# Designing a minibinder against a Muribaculaceae sigma-70 factor

The target is an RNA polymerase sigma-70 factor from Muribaculaceae, one of the proteins that direct bacterial RNA polymerase to promoters. The site is a mostly helical surface in the C-terminal part of the sequence, with hydrophobic side chains lying among several arginines.

Target sequence: MDISDSRLLNLMQRGDTDALGVLYVRYSAQVRNFAMGFLQNEGDADDVTHDVFVNLWQQRDEISDIESLKAYLFTMTRNAIFSIFRHRRIAETYMAAAIYNSEEASSETEEKITTTDLLELVQLTIDSMPEQRRRIFTMNRFDHLTYDEIAGALGISRKTVEYHMSQALARLRKISRHIHLLL

The starting binder has 67 residues and meets the site with two helices: NDDEDREEIMREAERDLAIYLRILAKLQEERQSPDFPPEDEDRYNLAYSIIREFAEDDLEKIRELRR

The two are predicted to dock like this:
């Protein structure tokens, strides 16, 4: 089966709501399972799932040059989850502690989400950093430059490099405490 | 009191370490699968090195608190 994602998107852009229904059947379980892994609340996961597909419909005329509709949906889902985490700063701490103390919930979620999805979430977090912070992080992790070498190359102080690296790692650590849900 | 604060900090670090070690074990298991997609290699290496650093930071914190 059957109708390609590209064809379904094209039909949606022509106003065909049945095409949205096909995409919902095709992808909603994966979206819900991913959201459930982070949110540990069926109502929140259902809301995220429905919001993703409503937003897909609303944005259908603005979508272009998509190589993978699945990747686009996954990005929308990650953004919705990040939005909830930003809104629930206290809940992030509570959720990490609850997951650490509840092995069974983690196991059920882990079975439905692949390592590829986990790697994409880490990459999305890196891609969302301010430009200079991402550049400094990449120079350190991919180019293997020391903080002094980065400071010299960019013409900034070592303390400025340290600040950006500290902020990058803090953000990644915060998200990584929740990545446990995907496994 | 300082002893209880020290123990709570250590317990938090041990809890975090357990989380990161579980993530590292799962990543390693998936990497060794014959079905591991070759296009994921660079993203795998990045994610693994980051999580390993977090685990090493927590381990170092635990060692310092036991001194």
């Amino acid at each position: 089966m059957d109708i390609s994602d590209s064809r379904l998107l094209n039909l949606m852009q022509r106003g065909d709501t049945d095409a949205l229904g096909v995409l919902y059947v095709r992808y909603s379980a994966q979206v819900r399972n991913f959201a459930m892994g982070f949110l540990q609340n069926e109502g929140d996961a259902d809301d995220v799932t429905h919001d993703v597909f409503v937003n897909l419909w609303q944005q259908r005329d603005e979508i272009s040059d998509i190589e993978s509709l699945k990747a686009y949906l996954f990005t929308m889902t990650r953004n919705a989850i990040f939005s909830i985490f930003r809104h629930r700063r206290i809940a992030e701490t509570y959720m990490a502690a609850a997951i650490y103390n509840s092995e069974e919930a983690s196991s059920e979620t882990e079975e439905k989400i692949t390592t590829t999805d986990l790697l994409e979430l880490v990459q999305l977090t890196i891609d969302s950093m301010p430009e200079q912070r991402r550049r400094i992080f990449t120079m350190n992790r991919f180019d293997h430059l020391t903080y002094d070498e980065i400071a010299g190359a960019l013409g900034i102080s070592r303390k400025t490099v340290e600040y950006h690296m500290s902020q990058a790692l803090a953000r990644l650590r915060k998200i990584s405490r929740h990545i446990h849900l995907l496994l | 009191n300082d002893d209880e604060d020290r123990e709570e900090i250590m317990r938090e670090a041990e809890r975090d370490l357990a989380i990161y070690l579980r993530i590292l074990a799962k990543l390693q298991e998936e990497r060794q699968s014959p079905d591991f997609p070759p296009e994921d290699e660079d993203r795998y290496n990045l994610a693994y090195s980051i999580i390993r650093e977090f685990a090493e930071d927590d381990l170092e914190k635990i060692r310092e608190l036991r001194r």

All structures and binding outcomes here are computational estimates, and none has been measured. Each design makes one binder mutation in the baseline, meaning the best design so far.

## Binder positions 26 and 54

We begin with phenylalanine in place of Lys26, a first-helix residue that only grazes the target's Leu183. This mutation is expected to improve binding, and it enters the baseline. The ring rests against target Thr115, Leu118 and Leu183, while binder Ala47 picks up target Val122. A broad nonpolar face probably covers this patch better than a flexible, charged chain.

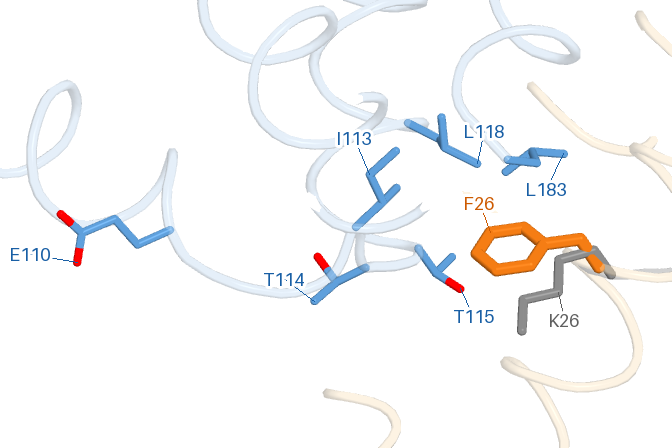
Phenylalanine in place of Lys26, near target Thr115, Leu118 and Leu183, with the old side chain gray, the new one orange and target residues blue. Each close-up shows one of several predicted models, with close polar atoms joined by dashes; some don't hold up in repeat predictions, and the text doesn't count them.

On the second helix, try leucine in place of Phe54, which contacts the target's Leu169, Leu172, Arg173 and Ser176. The takeaway is that predicted binding deteriorates. No reliable pose emerges, so any explanation is tentative, but leucine may be too small to span the same surface.

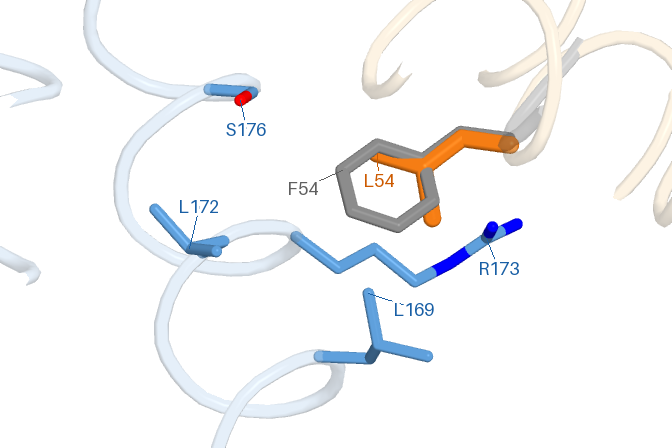
Leucine in place of Phe54, overlaid on the baseline pose beside target Leu169, Leu172, Arg173 and Ser176.

Next comes proline in place of Phe26, the ring lying against target Thr115, Leu118 and Leu183. This mutant shows diminished binding in the prediction and cannot be placed with confidence. Proline removes the aromatic surface and, lacking a backbone NH, probably disturbs the helix too.

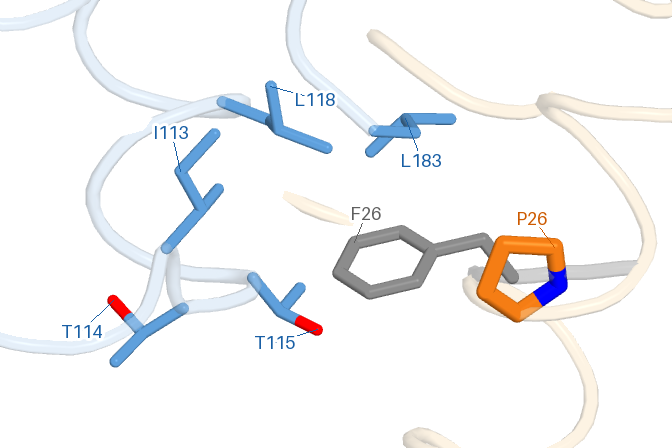
Proline in place of Phe26, overlaid on the baseline pose near target Thr115, Leu118 and Leu183.

With aspartate in place of Phe26, facing that same patch, computed affinity goes down. The pose is again uncertain. A short, charged side chain is presumably a poor partner for the target's leucines.

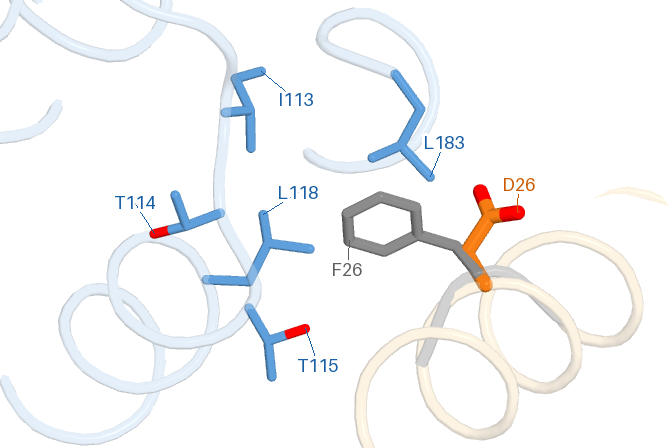
Aspartate in place of Phe26, overlaid on the baseline pose near target Thr115, Leu118 and Leu183.

## Along the binder's first helix

One turn along, we put arginine in place of Glu30, which touches target Thr115. As a result, predicted affinity is neither gained nor lost to any clear degree, and the baseline stays. Arginine keeps the contact, and binder Tyr20 adds one with target Arg177. Charge seems to matter little at position 30.

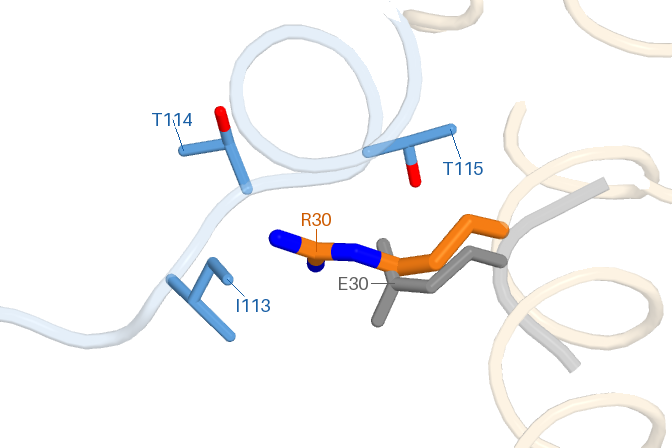
Arginine in place of Glu30, near target Ile113, Thr114 and Thr115.

Valine in place of Ile23, whose baseline partner is target Ile179, is expected to leave binding about as it is. Valine touches both Ile179 and His180 on the target, and binder Tyr20 again reaches Arg177. The smaller branched side chain appears sufficient, though the mutation is not kept.

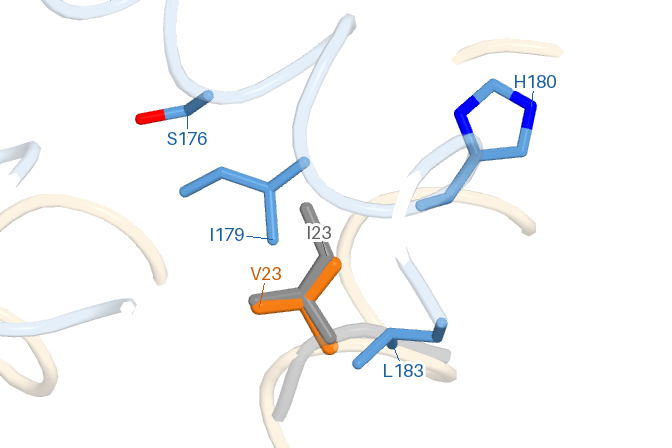
Valine in place of Ile23, near target Ile179 and His180.

Now take glutamine in place of Glu30, beside target Thr115. The takeaway is that modelled binding holds steady, so glutamate stays. The Thr115 contact persists, while binder Tyr20 and Phe26 add contacts with target Arg177 and Thr114, respectively. Negative, positive and neutral side chains all seem to serve here.

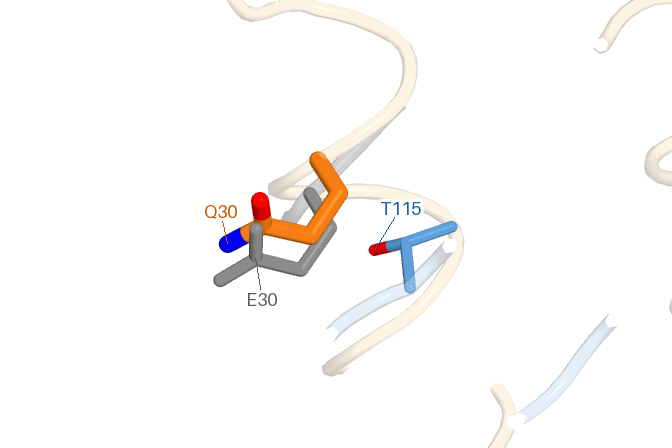
Glutamine in place of Glu30, next to target Thr115.

The next mutant has phenylalanine in place of Ile23, against target Ile179. Its predicted binding is diminished. The ring still touches Ile179 and binder Tyr20 gains target Arg177, so the contacts do not explain the drop. A bulky ring may fit awkwardly where isoleucine and valine sit comfortably.

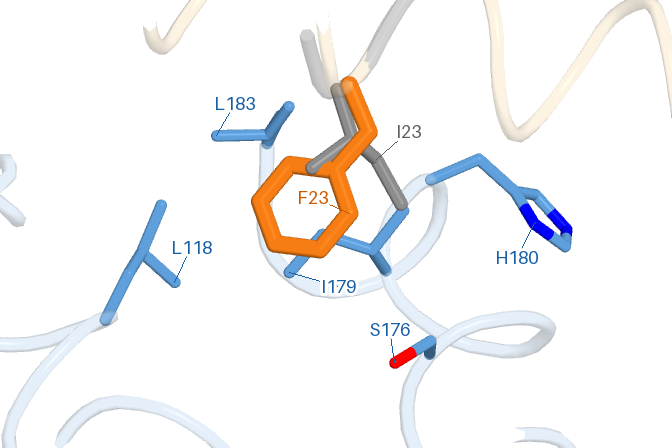
Phenylalanine in place of Ile23, near target Ser176, Ile179, His180 and Leu183.

With valine in place of Phe26, the partner of target Thr115, Leu118 and Leu183, computed affinity goes down. No dependable pose is found. Together with proline and aspartate, this suggests the position needs reach as well as nonpolar character.

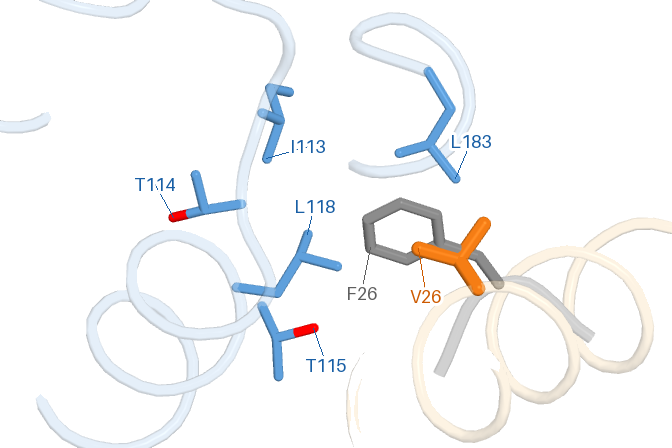
Valine in place of Phe26, overlaid on the baseline pose near target Thr115, Leu118 and Leu183.

## Around target Phe142, Leu118 and Leu183

On the second helix, we put valine in place of Leu46, which sits against target Arg141 and Phe142. Predicted affinity is gained as a result, and valine joins Phe26 in the baseline. Both contacts remain. Elsewhere, binder Phe26 reaches target Thr114, binder Asp57 forms a salt bridge with target Arg173, and binder Tyr20 loses its hydrogen bond to that arginine's backbone. The shorter side chain may let the helix settle differently.

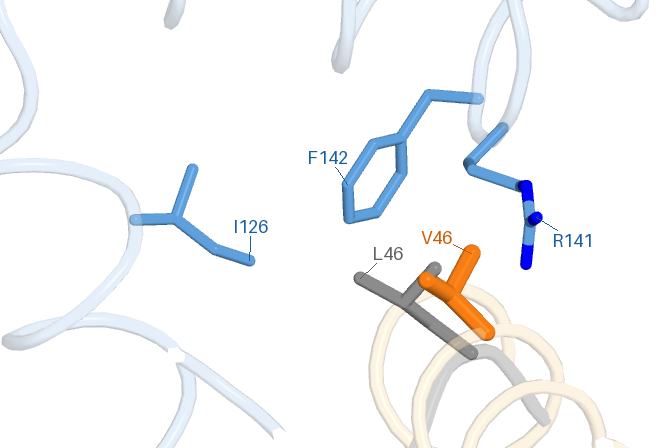
Valine in place of Leu46, near target Ile126, Arg141 and Phe142.

Glutamine in place of Leu27, a first-helix neighbor of target Leu118, is expected to weaken binding. Glutamine still touches Leu118, and binder Arg43 gains a salt bridge with target Glu120. That apparently fails to compensate for putting a polar amide against a leucine.

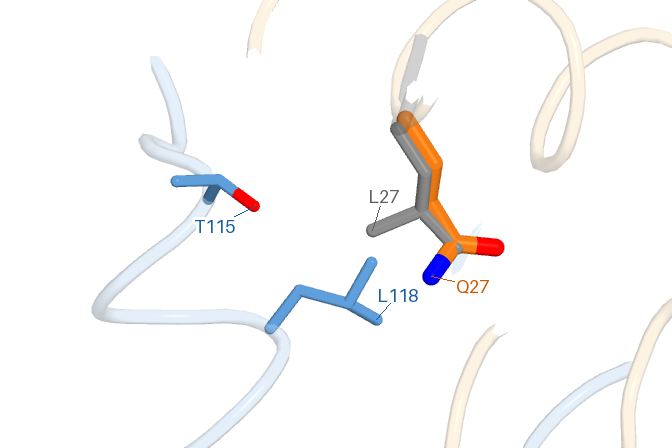
Glutamine in place of Leu27, near target Thr115 and Leu118.

Consider glutamine in place of Arg22, which lies against target Leu183 and hydrogen-bonds to its backbone. The takeaway is that predicted binding holds roughly steady, leaving the baseline unchanged. Glutamine keeps the packing without the hydrogen bond. Meanwhile, binder Asp16 touches target Arg177 and binder Tyr20 regains its bond to Arg173. The lost bond may be minor, or these gains may offset it.

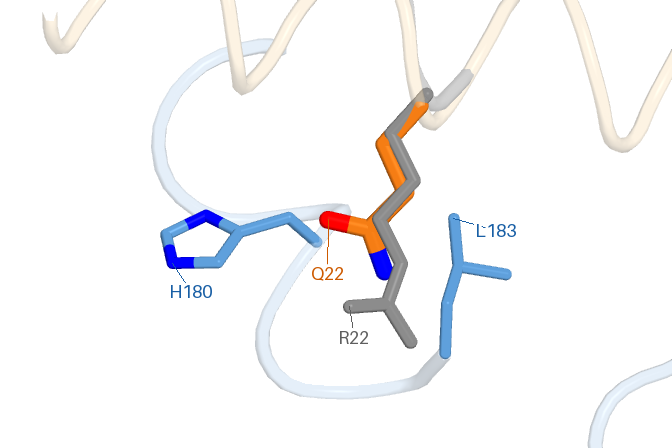
Glutamine in place of Arg22, near target His180 and Leu183.

## Around target Leu119 and Arg173

Another mutant has glycine in place of Arg43, a second-helix residue resting on target Leu119. Modelled binding is greatly diminished. Glycine only brushes target Leu119 and Phe142, although binder Asp16 gains target Arg177. Removing arginine's long aliphatic stem probably leaves a gap, and glycine may also loosen the helix.

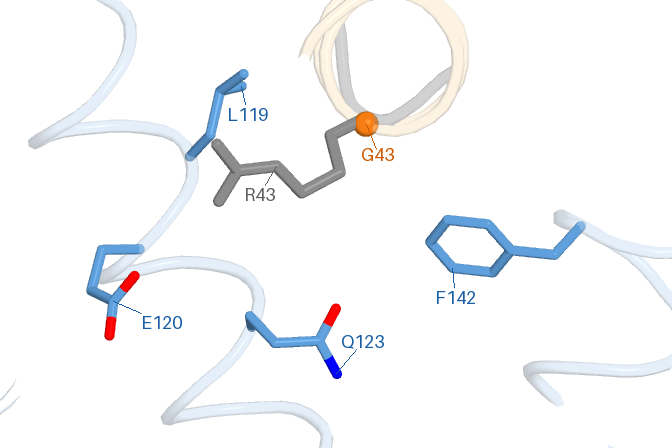
Glycine in place of Arg43, near target Leu119, Glu120, Gln123 and Phe142.

With asparagine in place of Phe54, which spans target Leu169, Leu172, Arg173 and Ser176, predicted affinity goes down. Asparagine retains only Arg173, through packing and a backbone hydrogen bond. Binder Ile50 loses target Phe137, and binder Asp57 loses its salt bridge. Binder Asp16 gains a salt bridge to Arg173 and contact with Arg177, and Tyr20 bonds to the Arg173 backbone. These gains apparently cannot replace the ring's broad coverage, consistent with the leucine result.

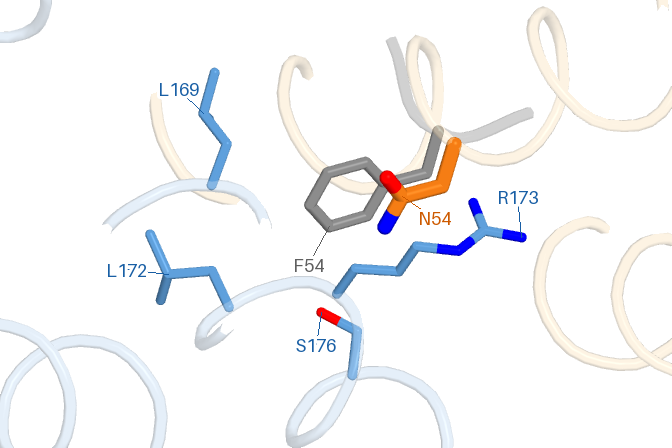
Asparagine in place of Phe54, near target Leu169, Leu172, Arg173 and Ser176.

Back on the first helix, we put phenylalanine in place of Tyr20, which contacts target Ser176. As a result, computed affinity is gained, and the mutation is kept. The ring now lies against target Arg173, Ser176 and Arg177. Binder Asp16 touches Arg177 and takes over from Asp57 in a salt bridge with Arg173. Dropping the hydroxyl may help the ring nestle between the arginines.

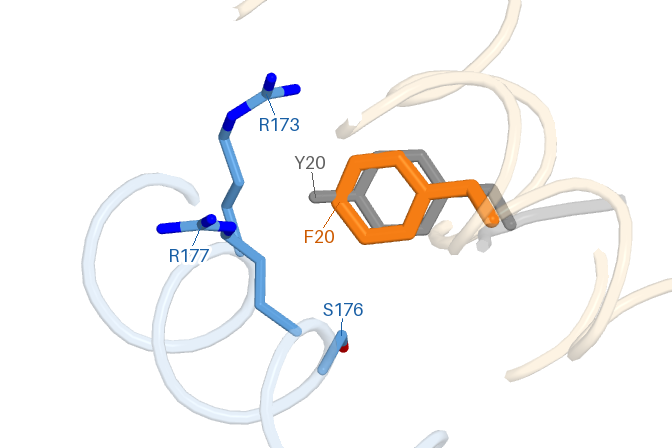
Phenylalanine in place of Tyr20, near target Arg173, Ser176 and Arg177.

## The whole interface

The best design carries Phe20, Phe26 and Val46. It has a confidently modelled interface and is predicted to bind far better than the starting binder.

Final sequence: NDDEDREEIMREAERDLAIFLRILAFLQEERQSPDFPPEDEDRYNVAYSIIREFAEDDLEKIRELRR

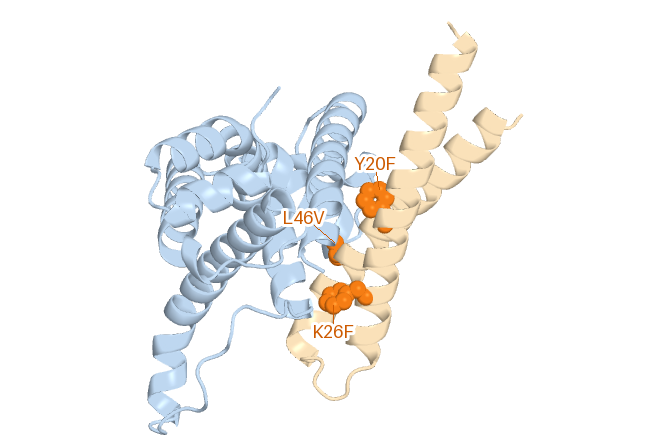
The final complex, with the target pale blue, the binder pale orange and the mutated side chains as orange spheres.

The predictions favor phenylalanine at three binder positions: 26 against target Thr115, Leu118 and Leu183; 54 across Leu169, Leu172, Arg173 and Ser176; and 20 beside Arg173 and Arg177. Aliphatic residues suit other spots, with isoleucine or valine at 23, leucine at 27 and valine at 46. Position 43 seems to need a substantial side chain over target Leu119, while 22 and 30 tolerate the polar swaps tried.

In the final model, binder Asp16, Glu53 and Asp58 also form salt bridges with the target's arginines, though none is tested by mutation. The changes to avoid, going by the predictions, are smaller side chains at 26 or 54, an aromatic ring at 23, a polar amide at 27 and glycine at 43.